# Fitting a minibinder to a greasy surface with charged edges

How does a binder cover a broad hydrophobic surface while accommodating the charges around it? This site on the DUF1294 domain-containing protein from Ruoffia poses that problem. Its helices display aromatic and aliphatic side chains, bordered by arginine, lysine and glutamate.

Target sequence: MQEYIRMIEMIGILFIGLMNVYTCYLYYRDKQYSRTGQYRISERKLLQASFLFGGLGAFLGMRFFRHKTKHRKFQFWIPITAVFTVGVWAWLVSEVLQSI

Starting minibinder, 83 residues: PAGLQVVLMMFKMFIKMFELNAEIEEIKRKVKEKAKGKGKEEEEEAEEEAEEEAMNLVIFEMAQMPIEFFRFLVEINLERLLQ

This is the structural model for those sequences.
């Protein structure tokens, strides 16, 4: 019973990790598209990924790839989603560690 | 179990975002159809306005979710502390 719940929590932890890698990759891809003149990834889709537990990846991606934004709301919400993502991630990890 | 509830809330956020995306694409499709034949400049303005509206909708709908998560986590930890 406890092992089953722990497994689900670990899947959640892994999923958050993958979302952050994916979101950071989106920022890399968007920067590459800007350089080659290909179609840009919309800021809306980048923001959506940050709300879906990719906020840390979005923050780091924006920081390292110098993503330019047209919307101040976008710049405002990315750091907030980063804190949210880390908070949920850390809480889930603590739940797993306490269950051992 | 609190951990399971958090994972379920994560799943609810994904379902909500998927439904929101479907709604946004329908809105943009309707805007594009209404602007069809009115000229390139007006079509481009309509598409930009629709994308701006979609951005605002995502912020409005999704910004409430982190608040709900945080409140739930505070409630759970407060209950554990008081026991």
């Amino acid at each position: 019973m406890q092992e089953y719940i722990r497994m689900i929590e670990m899947i959640g932890i892994l999923f958050i990790g993958l979302m952050n890698v994916y979101t950071c990759y989106l920022y890399y891809r968007d920067k590459q598209y800007s350089r080659t003149g290909q179609y840009r990834i919309s800021e809306r889709k980048l923001l959506q990924a940050s709300f879906l537990f990719g906020g840390l990846g979005a923050f780091l991606g924006m920081r390292f790839f110098r993503h330019k934004t047209k919307h101040r709301k976008f710049q405002f919400w990315i750091p907030i989603t980063a804190v949210f993502t880390v908070g949920v991630w850390a809480w889930l990890v603590s739940e797993v560690l306490q269950s051992i | 179990p609190a951990g399971l509830q958090v994972v379920l809330m994560m799943f609810k956020m994904f379902i909500k975002m998927f439904e929101l995306n479907a709604e946004i694409e329908e809105i943009k499709r309707k805007v594009k159809e209404k602007a069809k034949g009115k000229g390139k400049e007006e079509e481009e303005e309509a598409e930009e306005e629709a994308e701006e509206e979609a951005m605002n909708l995502v912020i409005f709908e999704m910004a409430q979710m982190p608040i709900e998560f945080f409140r739930f986590l505070v409630e759970i930890n407060l209950e554990r502390l008081l026991q």

All structures and binding outcomes here are computed, not measured in a laboratory.

The binder meets the site with two helices. Each design makes several swaps in the running best, initially the starting sequence, so the contribution of any one swap is an inference.

## L4Y, E51Y, L73V and N77Y

Q: If you try L4Y, E51Y, L73V and N77Y, what outcome would you anticipate?

A: A predicted decline, so the starting design stays. In binder helix 2, Glu51 gives up its salt bridge with target Arg44, and the tyrosine hydrogen-bonds to target Glu43 instead, plausibly a poor exchange. Binder Tyr4 trades packing on target Ile8 for a backbone hydrogen bond with target Glu9. Binder Val73 still meets target Trp91, while the new Tyr77 finds no lasting partner.

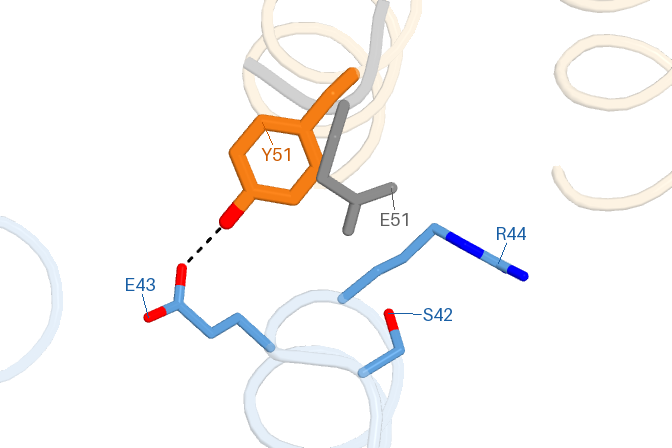
E51Y beside target Ser42, Glu43 and Arg44, with the old side chain gray, the new one orange and target residues blue. Dashes in these pictures mark polar contacts in a single prediction; the text follows the consensus of the predictions, so the two can differ.

## K28E and P66Y

Q: Would K28E and P66Y strengthen the binder's grip?

A: Yes, predicted binding strengthens, and this becomes the running best. In binder helix 1, Lys28 sits near the similarly positive target Arg44, and glutamate turns that repulsion into a salt bridge. In helix 2, Pro66 touches only target Phe84. Tyrosine keeps that contact, reaches target Phe51 and Thr81, and hydrogen-bonds to the Phe51 backbone. Either swap could supply the gain.

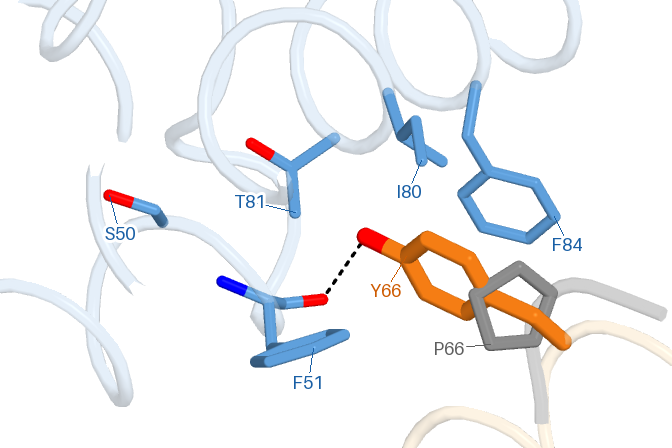
P66Y with target Phe51, Thr81 and Phe84.

## P1H and Y66W

Q: What do P1H and Y66W do to binding?

A: They greatly impair predicted binding and are dropped. At the binder's tip, His1 rests on target Ile5 as proline does. Binder Trp66 keeps the tyrosine's partners, including the backbone hydrogen bond, and adds target Ile80, though binder Ile76 leaves target Trp91. The larger ring may fit awkwardly, but the contacts do not explain so large a loss.

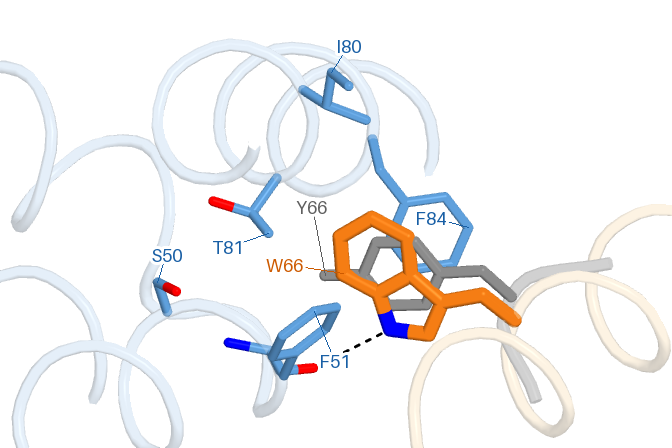
Y66W with target Phe51, Ile80, Thr81 and Phe84.

## E52K and I59L

Q: Would ordering E52K with I59L give me a better binder than I have now?

A: No, a roughly equivalent one by prediction, so the running best stays. Lysine at binder position 52 loses the salt bridge with target Lys73. Binder Leu59 keeps target Trp77 but exchanges target Leu47 and Lys73 for Phe51. The bridge seems dispensable here, and leucine may offer comparable hydrophobic coverage.

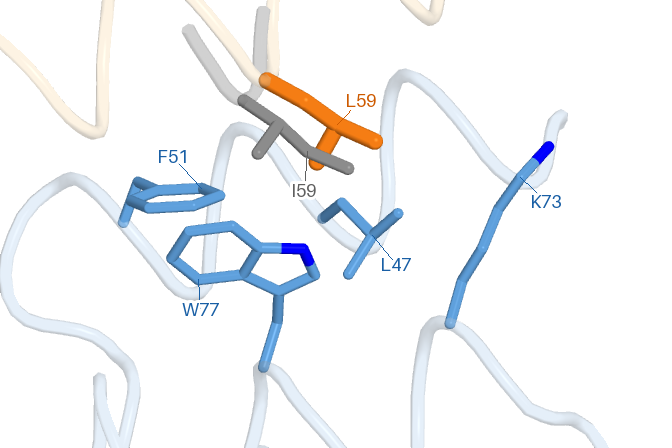
I59L with target Leu47, Phe51, Lys73 and Trp77.

## F14H and E28K

Q: Would F14H and E28K be a step backward?

A: No, the prediction is more like standing still, and neither is kept. Binder His14 retains target Phe15 and Leu52, loses target Phe53, and hydrogen-bonds to the Leu52 backbone. Binder Lys28 again puts a positive charge near target Arg44. Either histidine offsets that cost, or the charge at position 28 matters little, which would point to Tyr66 for the earlier gain.

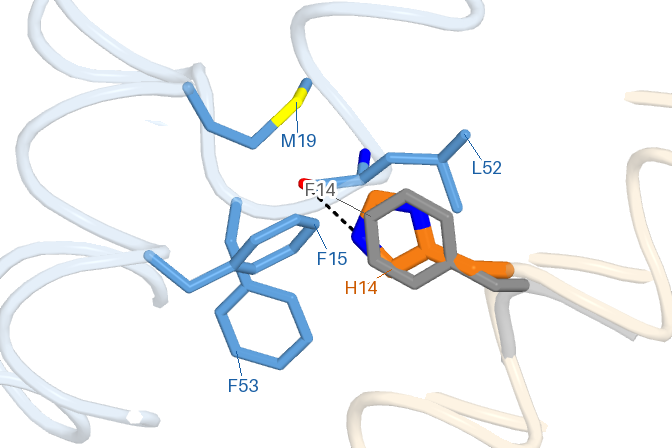
F14H with target Phe15, Met19, Leu52 and Phe53.

## E52H and R80W

Q: How do E52H and R80W alter the interaction with the target?

A: The modelled interaction is diminished, and both are discarded. Binder His52 only grazes target Lys73, where glutamate forms a salt bridge. Binder Trp80 loses the arginine's bridge with target Glu95 and gains nothing steady. Since losing the Lys73 bridge is tolerated earlier, suspicion falls on position 80.

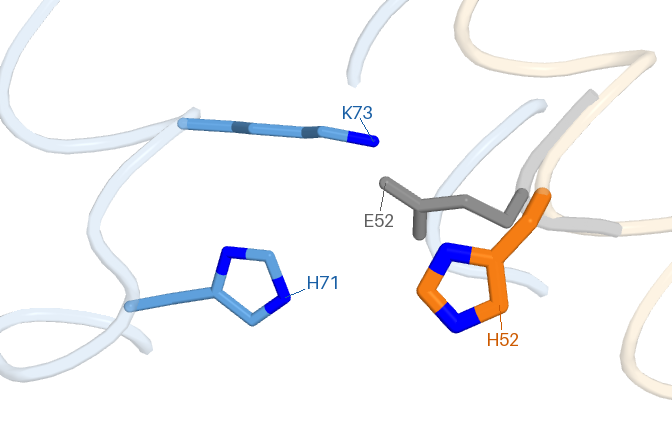
E52H with target His71 and Lys73.

## I59V and R80E

Q: What would you anticipate from I59V together with R80E?

A: A decline in predicted binding, so the running best stands. The shorter binder Val59 keeps target Lys73 and Trp77 but no longer reaches Leu47. Binder Glu80 faces target Glu95 with a like charge in place of a salt bridge. Thinner packing and repulsion may both contribute.

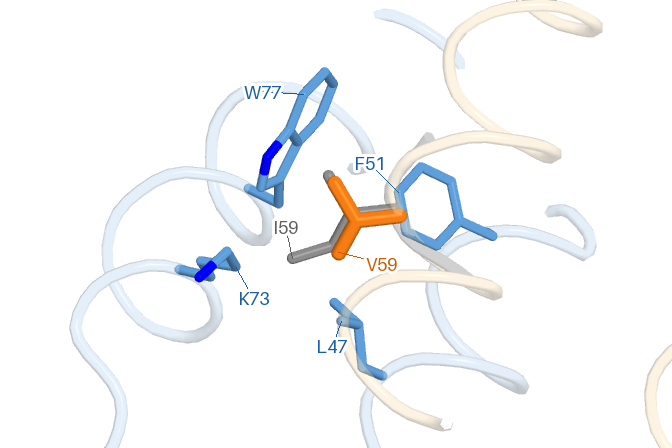
I59V with target Leu47, Phe51, Lys73 and Trp77.

## N21S and I59W

Q: Would N21S and I59W tighten the binder's hold?

A: No, the computed hold is far weaker, and both are dropped. Binder Ser21 preserves the asparagine's hydrogen bond with target Gln48. Binder Trp59, however, keeps only target Trp77, losing Leu47 and Lys73, and binder Ala63 parts from that tryptophan. The bulky ring probably fits poorly in a space suited to isoleucine.

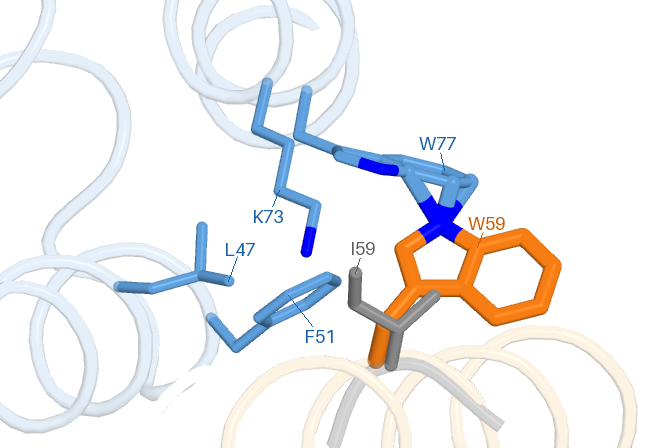
I59W with target Leu47, Phe51, Lys73 and Trp77.

## I27K, V58I, A63L and F69M

Q: What effect do I27K, V58I, A63L and F69M have on binding?

A: They enhance predicted binding, and all four join the running best. Binder position 27 has no lasting target contact before or after. In helix 2, Ile58 holds target Arg44 and Gln48 but releases Phe51, which binder Ile59 picks up. Binder Leu63 offers target Trp77 a larger hydrophobic side chain, while binder Met69 keeps target Phe84 and loses Phe53 and Val88. A snugger fit along this helix is plausible, though the contacts single out no cause.

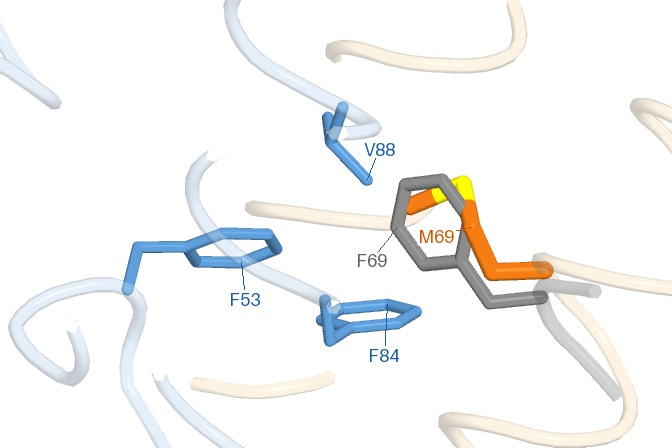
F69M with target Phe53, Phe84 and Val88.

## E28F, E51I, L73Y and R80K

Q: Would ordering E28F, E51I, L73Y and R80K get me a better binder?

A: No, one predicted to be far worse, and it is set aside. It cannot be placed reliably on the target, so its contacts are unknown. The swaps remove the binder glutamates paired with target Arg44, enlarge the leucine lying on target Trp91, and shorten the partner of target Glu95. Leaving Arg44 without a countercharge is one possible cause.

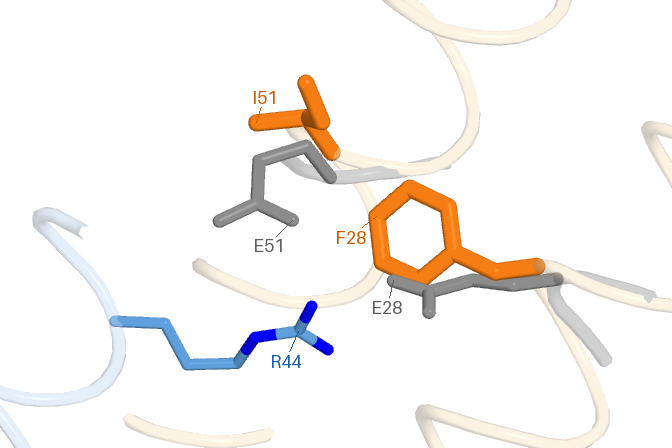
E51I and E28F near target Arg44, with the variant laid onto the earlier design's pose.

## A2V and Y66V

Q: Would A2V and Y66V set this binder back?

A: Yes, predicted binding worsens sharply, and neither is kept. Binder Val2 meets target Trp91 just as alanine does. Binder Val66 still touches target Phe51 and Phe84 but loses Thr81 and the backbone hydrogen bond. Alongside the tryptophan design, this suggests that position 66 suits tyrosine's particular shape and hydroxyl group.

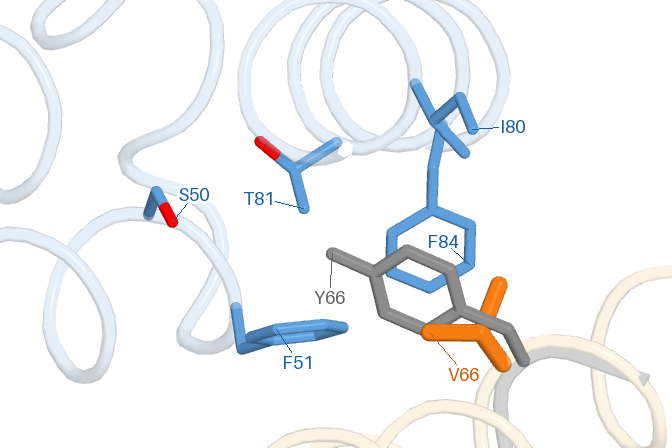
Y66V with target Phe51, Thr81 and Phe84.

## P1L and L4F

Q: How do P1L and L4F change the interaction?

A: The computed interaction is diminished, so the running best stays. Binder Leu1 only brushes target Ile5, against which proline packs. Binder Phe4 keeps target Ile8 and adds a backbone hydrogen bond with target Glu9. Looser packing at the tip may outweigh that addition.

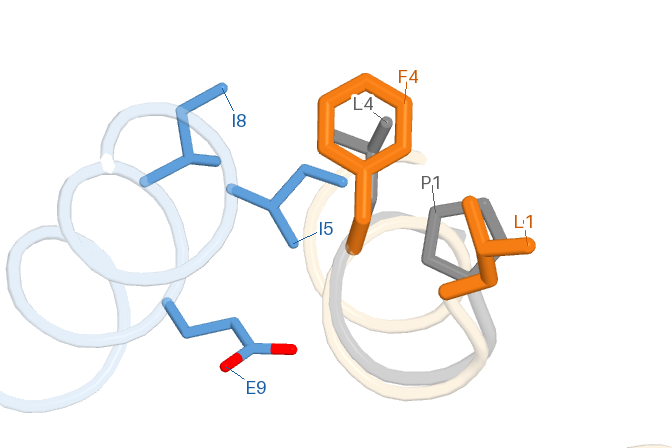
L4F and P1L with target Ile5, Ile8 and Glu9.

## I59L and N77Y

Q: If you try I59L with N77Y, what would you expect?

A: Essentially no predicted change, and neither is carried forward. Binder Leu59 loses target Leu47 but retains Phe51, Lys73 and Trp77, so leucine again looks acceptable. Binder Asn77 hardly reaches target Trp91, and its replacement makes no stable contact, so little seems at stake there.

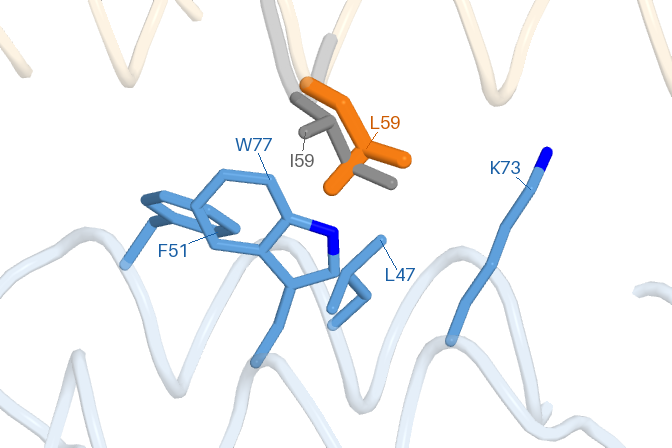
I59L among target Leu47, Phe51, Lys73 and Trp77.

## F14A, N21E, N56D and R71Q

Q: Would F14A, N21E, N56D and R71Q strengthen the grip?

A: No, predicted binding stays roughly where it is, and the running best is unchanged. Binder Ala14 keeps target Leu52 but loses Phe15. Binder Glu21 retains the hydrogen bond with target Gln48 and adds a salt bridge to target Arg44. Binder Asp56 turns a hydrogen bond with target Lys73 into a salt bridge, while position 71 stays out of steady contact. The new charge pairs may balance the lost aromatic packing.

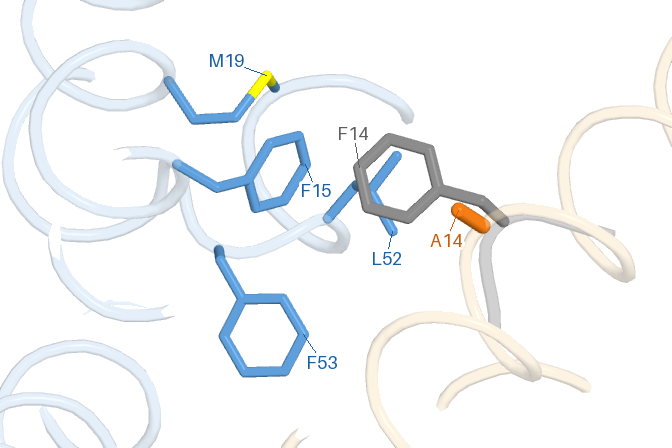
F14A with target Phe15, Met19, Leu52 and Phe53.

## A54L and R80E

Q: What do A54L and R80E do to binding?

A: They impair modelled binding and are dropped. Binder Leu54 lies against target Arg44, which alanine scarcely reaches, but binder Glu80 loses the salt bridge with target Glu95. Every design that replaces Arg80 so far fares worse, which suggests that this pairing matters.

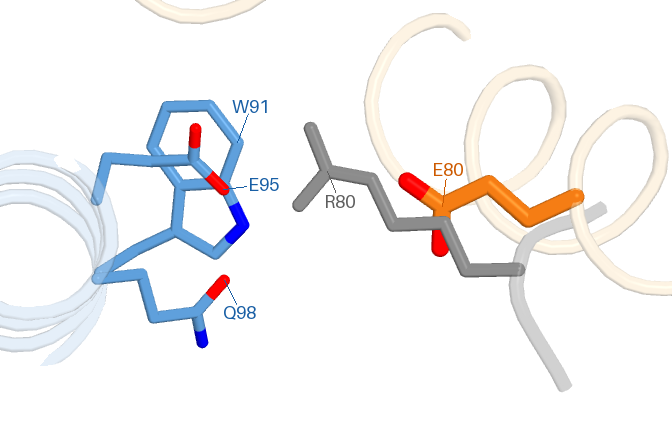
R80E with target Trp91, Glu95 and Gln98.

## V6K, F14W, M17Q and E52D

Q: Would I get a better binder by ordering V6K, F14W, M17Q and E52D?

A: No, a far worse one by prediction, and it is discarded. No dependable bound arrangement emerges, so only the old contacts offer clues. Binder Val6 lies against target Trp91 and Leu92, where burying a lysine could be costly. The other swaps alter the binder's partners for target Phe15, Gln48, Leu52 and Lys73, and may add to the loss.

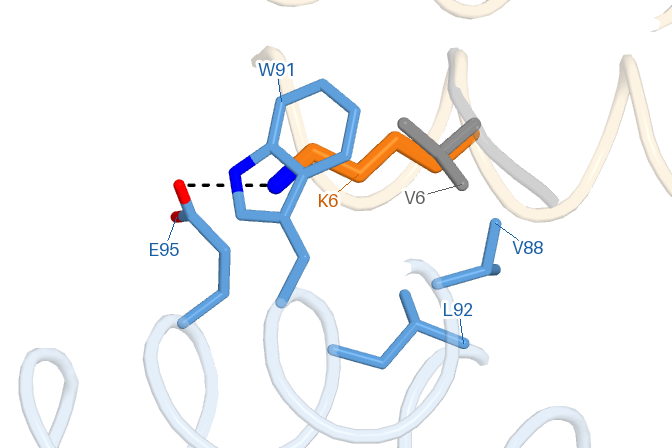
V6K with target Val88, Trp91, Leu92 and Glu95.

## G3N, V7W, F14W and I59M

Q: Would G3N, V7W, F14W and I59M be a step backward?

A: Yes, predicted binding worsens, and none is kept. Binder Asn3 hydrogen-bonds to target Glu9 and meets Trp91 and Glu95, all of which glycine only skims. Binder Trp7 leaves target Ile8 for Gly12, Ile13, Ile16 and Leu92. Binder Trp14 adds a hydrogen bond to the target's Leu52 backbone, and binder Met59 keeps the isoleucine's partners. Yet binder Pro1 and Leu4 lose target Ile5 and Ile8, so the added bulk may displace the tip.

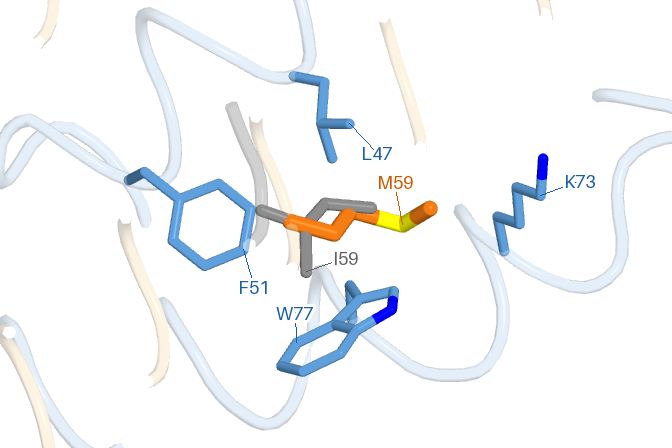
I59M with target Leu47, Phe51, Lys73 and Trp77.

## L4D and I58L

Q: How do L4D and I58L alter the interaction?

A: The predicted interaction is diminished, and both are dropped. Binder Asp4 puts a charge against the hydrophobic target Ile5 and Ile8, probably at a cost in lost hydration. Binder Leu58 keeps target Gln48 but shifts from Arg44 to Leu47 and Phe51. Binder Ala2 also loses target Trp91. Either swap could be responsible.

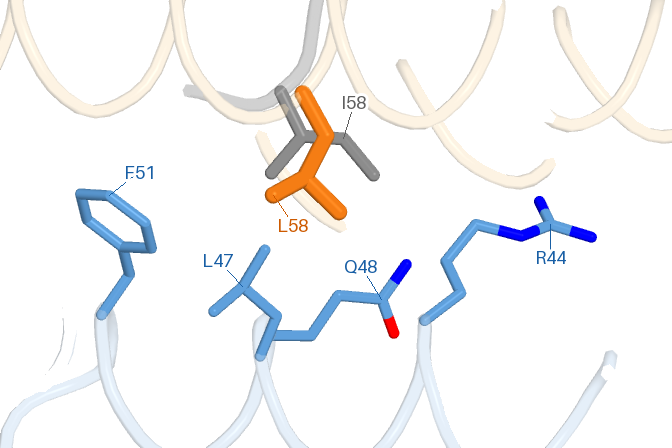
I58L with target Arg44, Leu47, Gln48 and Phe51.

## The overall best design

The best design carries K28E and P66Y together with I27K, V58I, A63L and F69M. It is predicted to bind far better than the start, with a confidently modelled interface.

Final sequence: PAGLQVVLMMFKMFIKMFELNAEIEEKERKVKEKAKGKGKEEEEEAEEEAEEEAMNLIIFEMLQMYIEMFRFLVEINLERLLQ

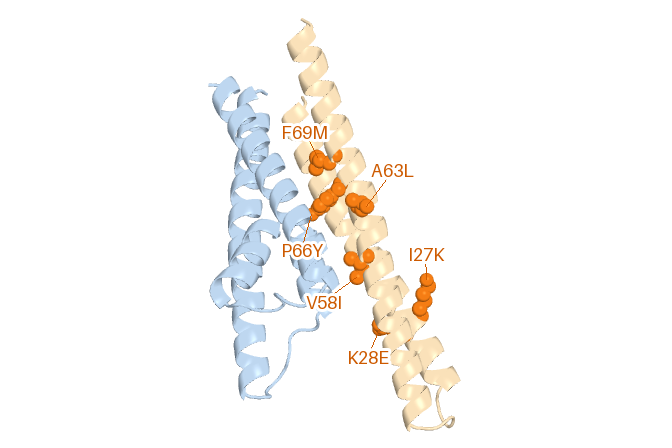
The final complex, with the target pale blue, the binder pale orange and side chains that differ from the start as orange spheres.

## What this target wants from a binder

The predictions favor closely fitted hydrophobic side chains along binder helix 2. Tyr66 lies against target Phe51, Thr81 and Phe84 and hydrogen-bonds to the backbone. Isoleucine or leucine at binder position 59, together with Leu63, covers target Trp77, with binder Ile58, Met62 and Met69 extending the surface. In helix 1, they favor keeping Leu4 and Val7 on target Ile8, and Val6 on target Trp91 and Leu92. Binder position 14 appears more forgiving.

At the edges, the predictions favor complementary charges: binder Arg80 for target Glu95, and binder Glu51 for target Arg44. The salt bridges from binder Glu28 and Glu52 look less essential.

Although no swap is tested alone, the predictions argue against replacing binder Tyr66 or Arg80, putting tryptophan or valine at position 59, and placing charges at positions 4 or 6. They also discourage adding bulk simply to touch more of the target, since a design can gain contacts and still lose predicted affinity.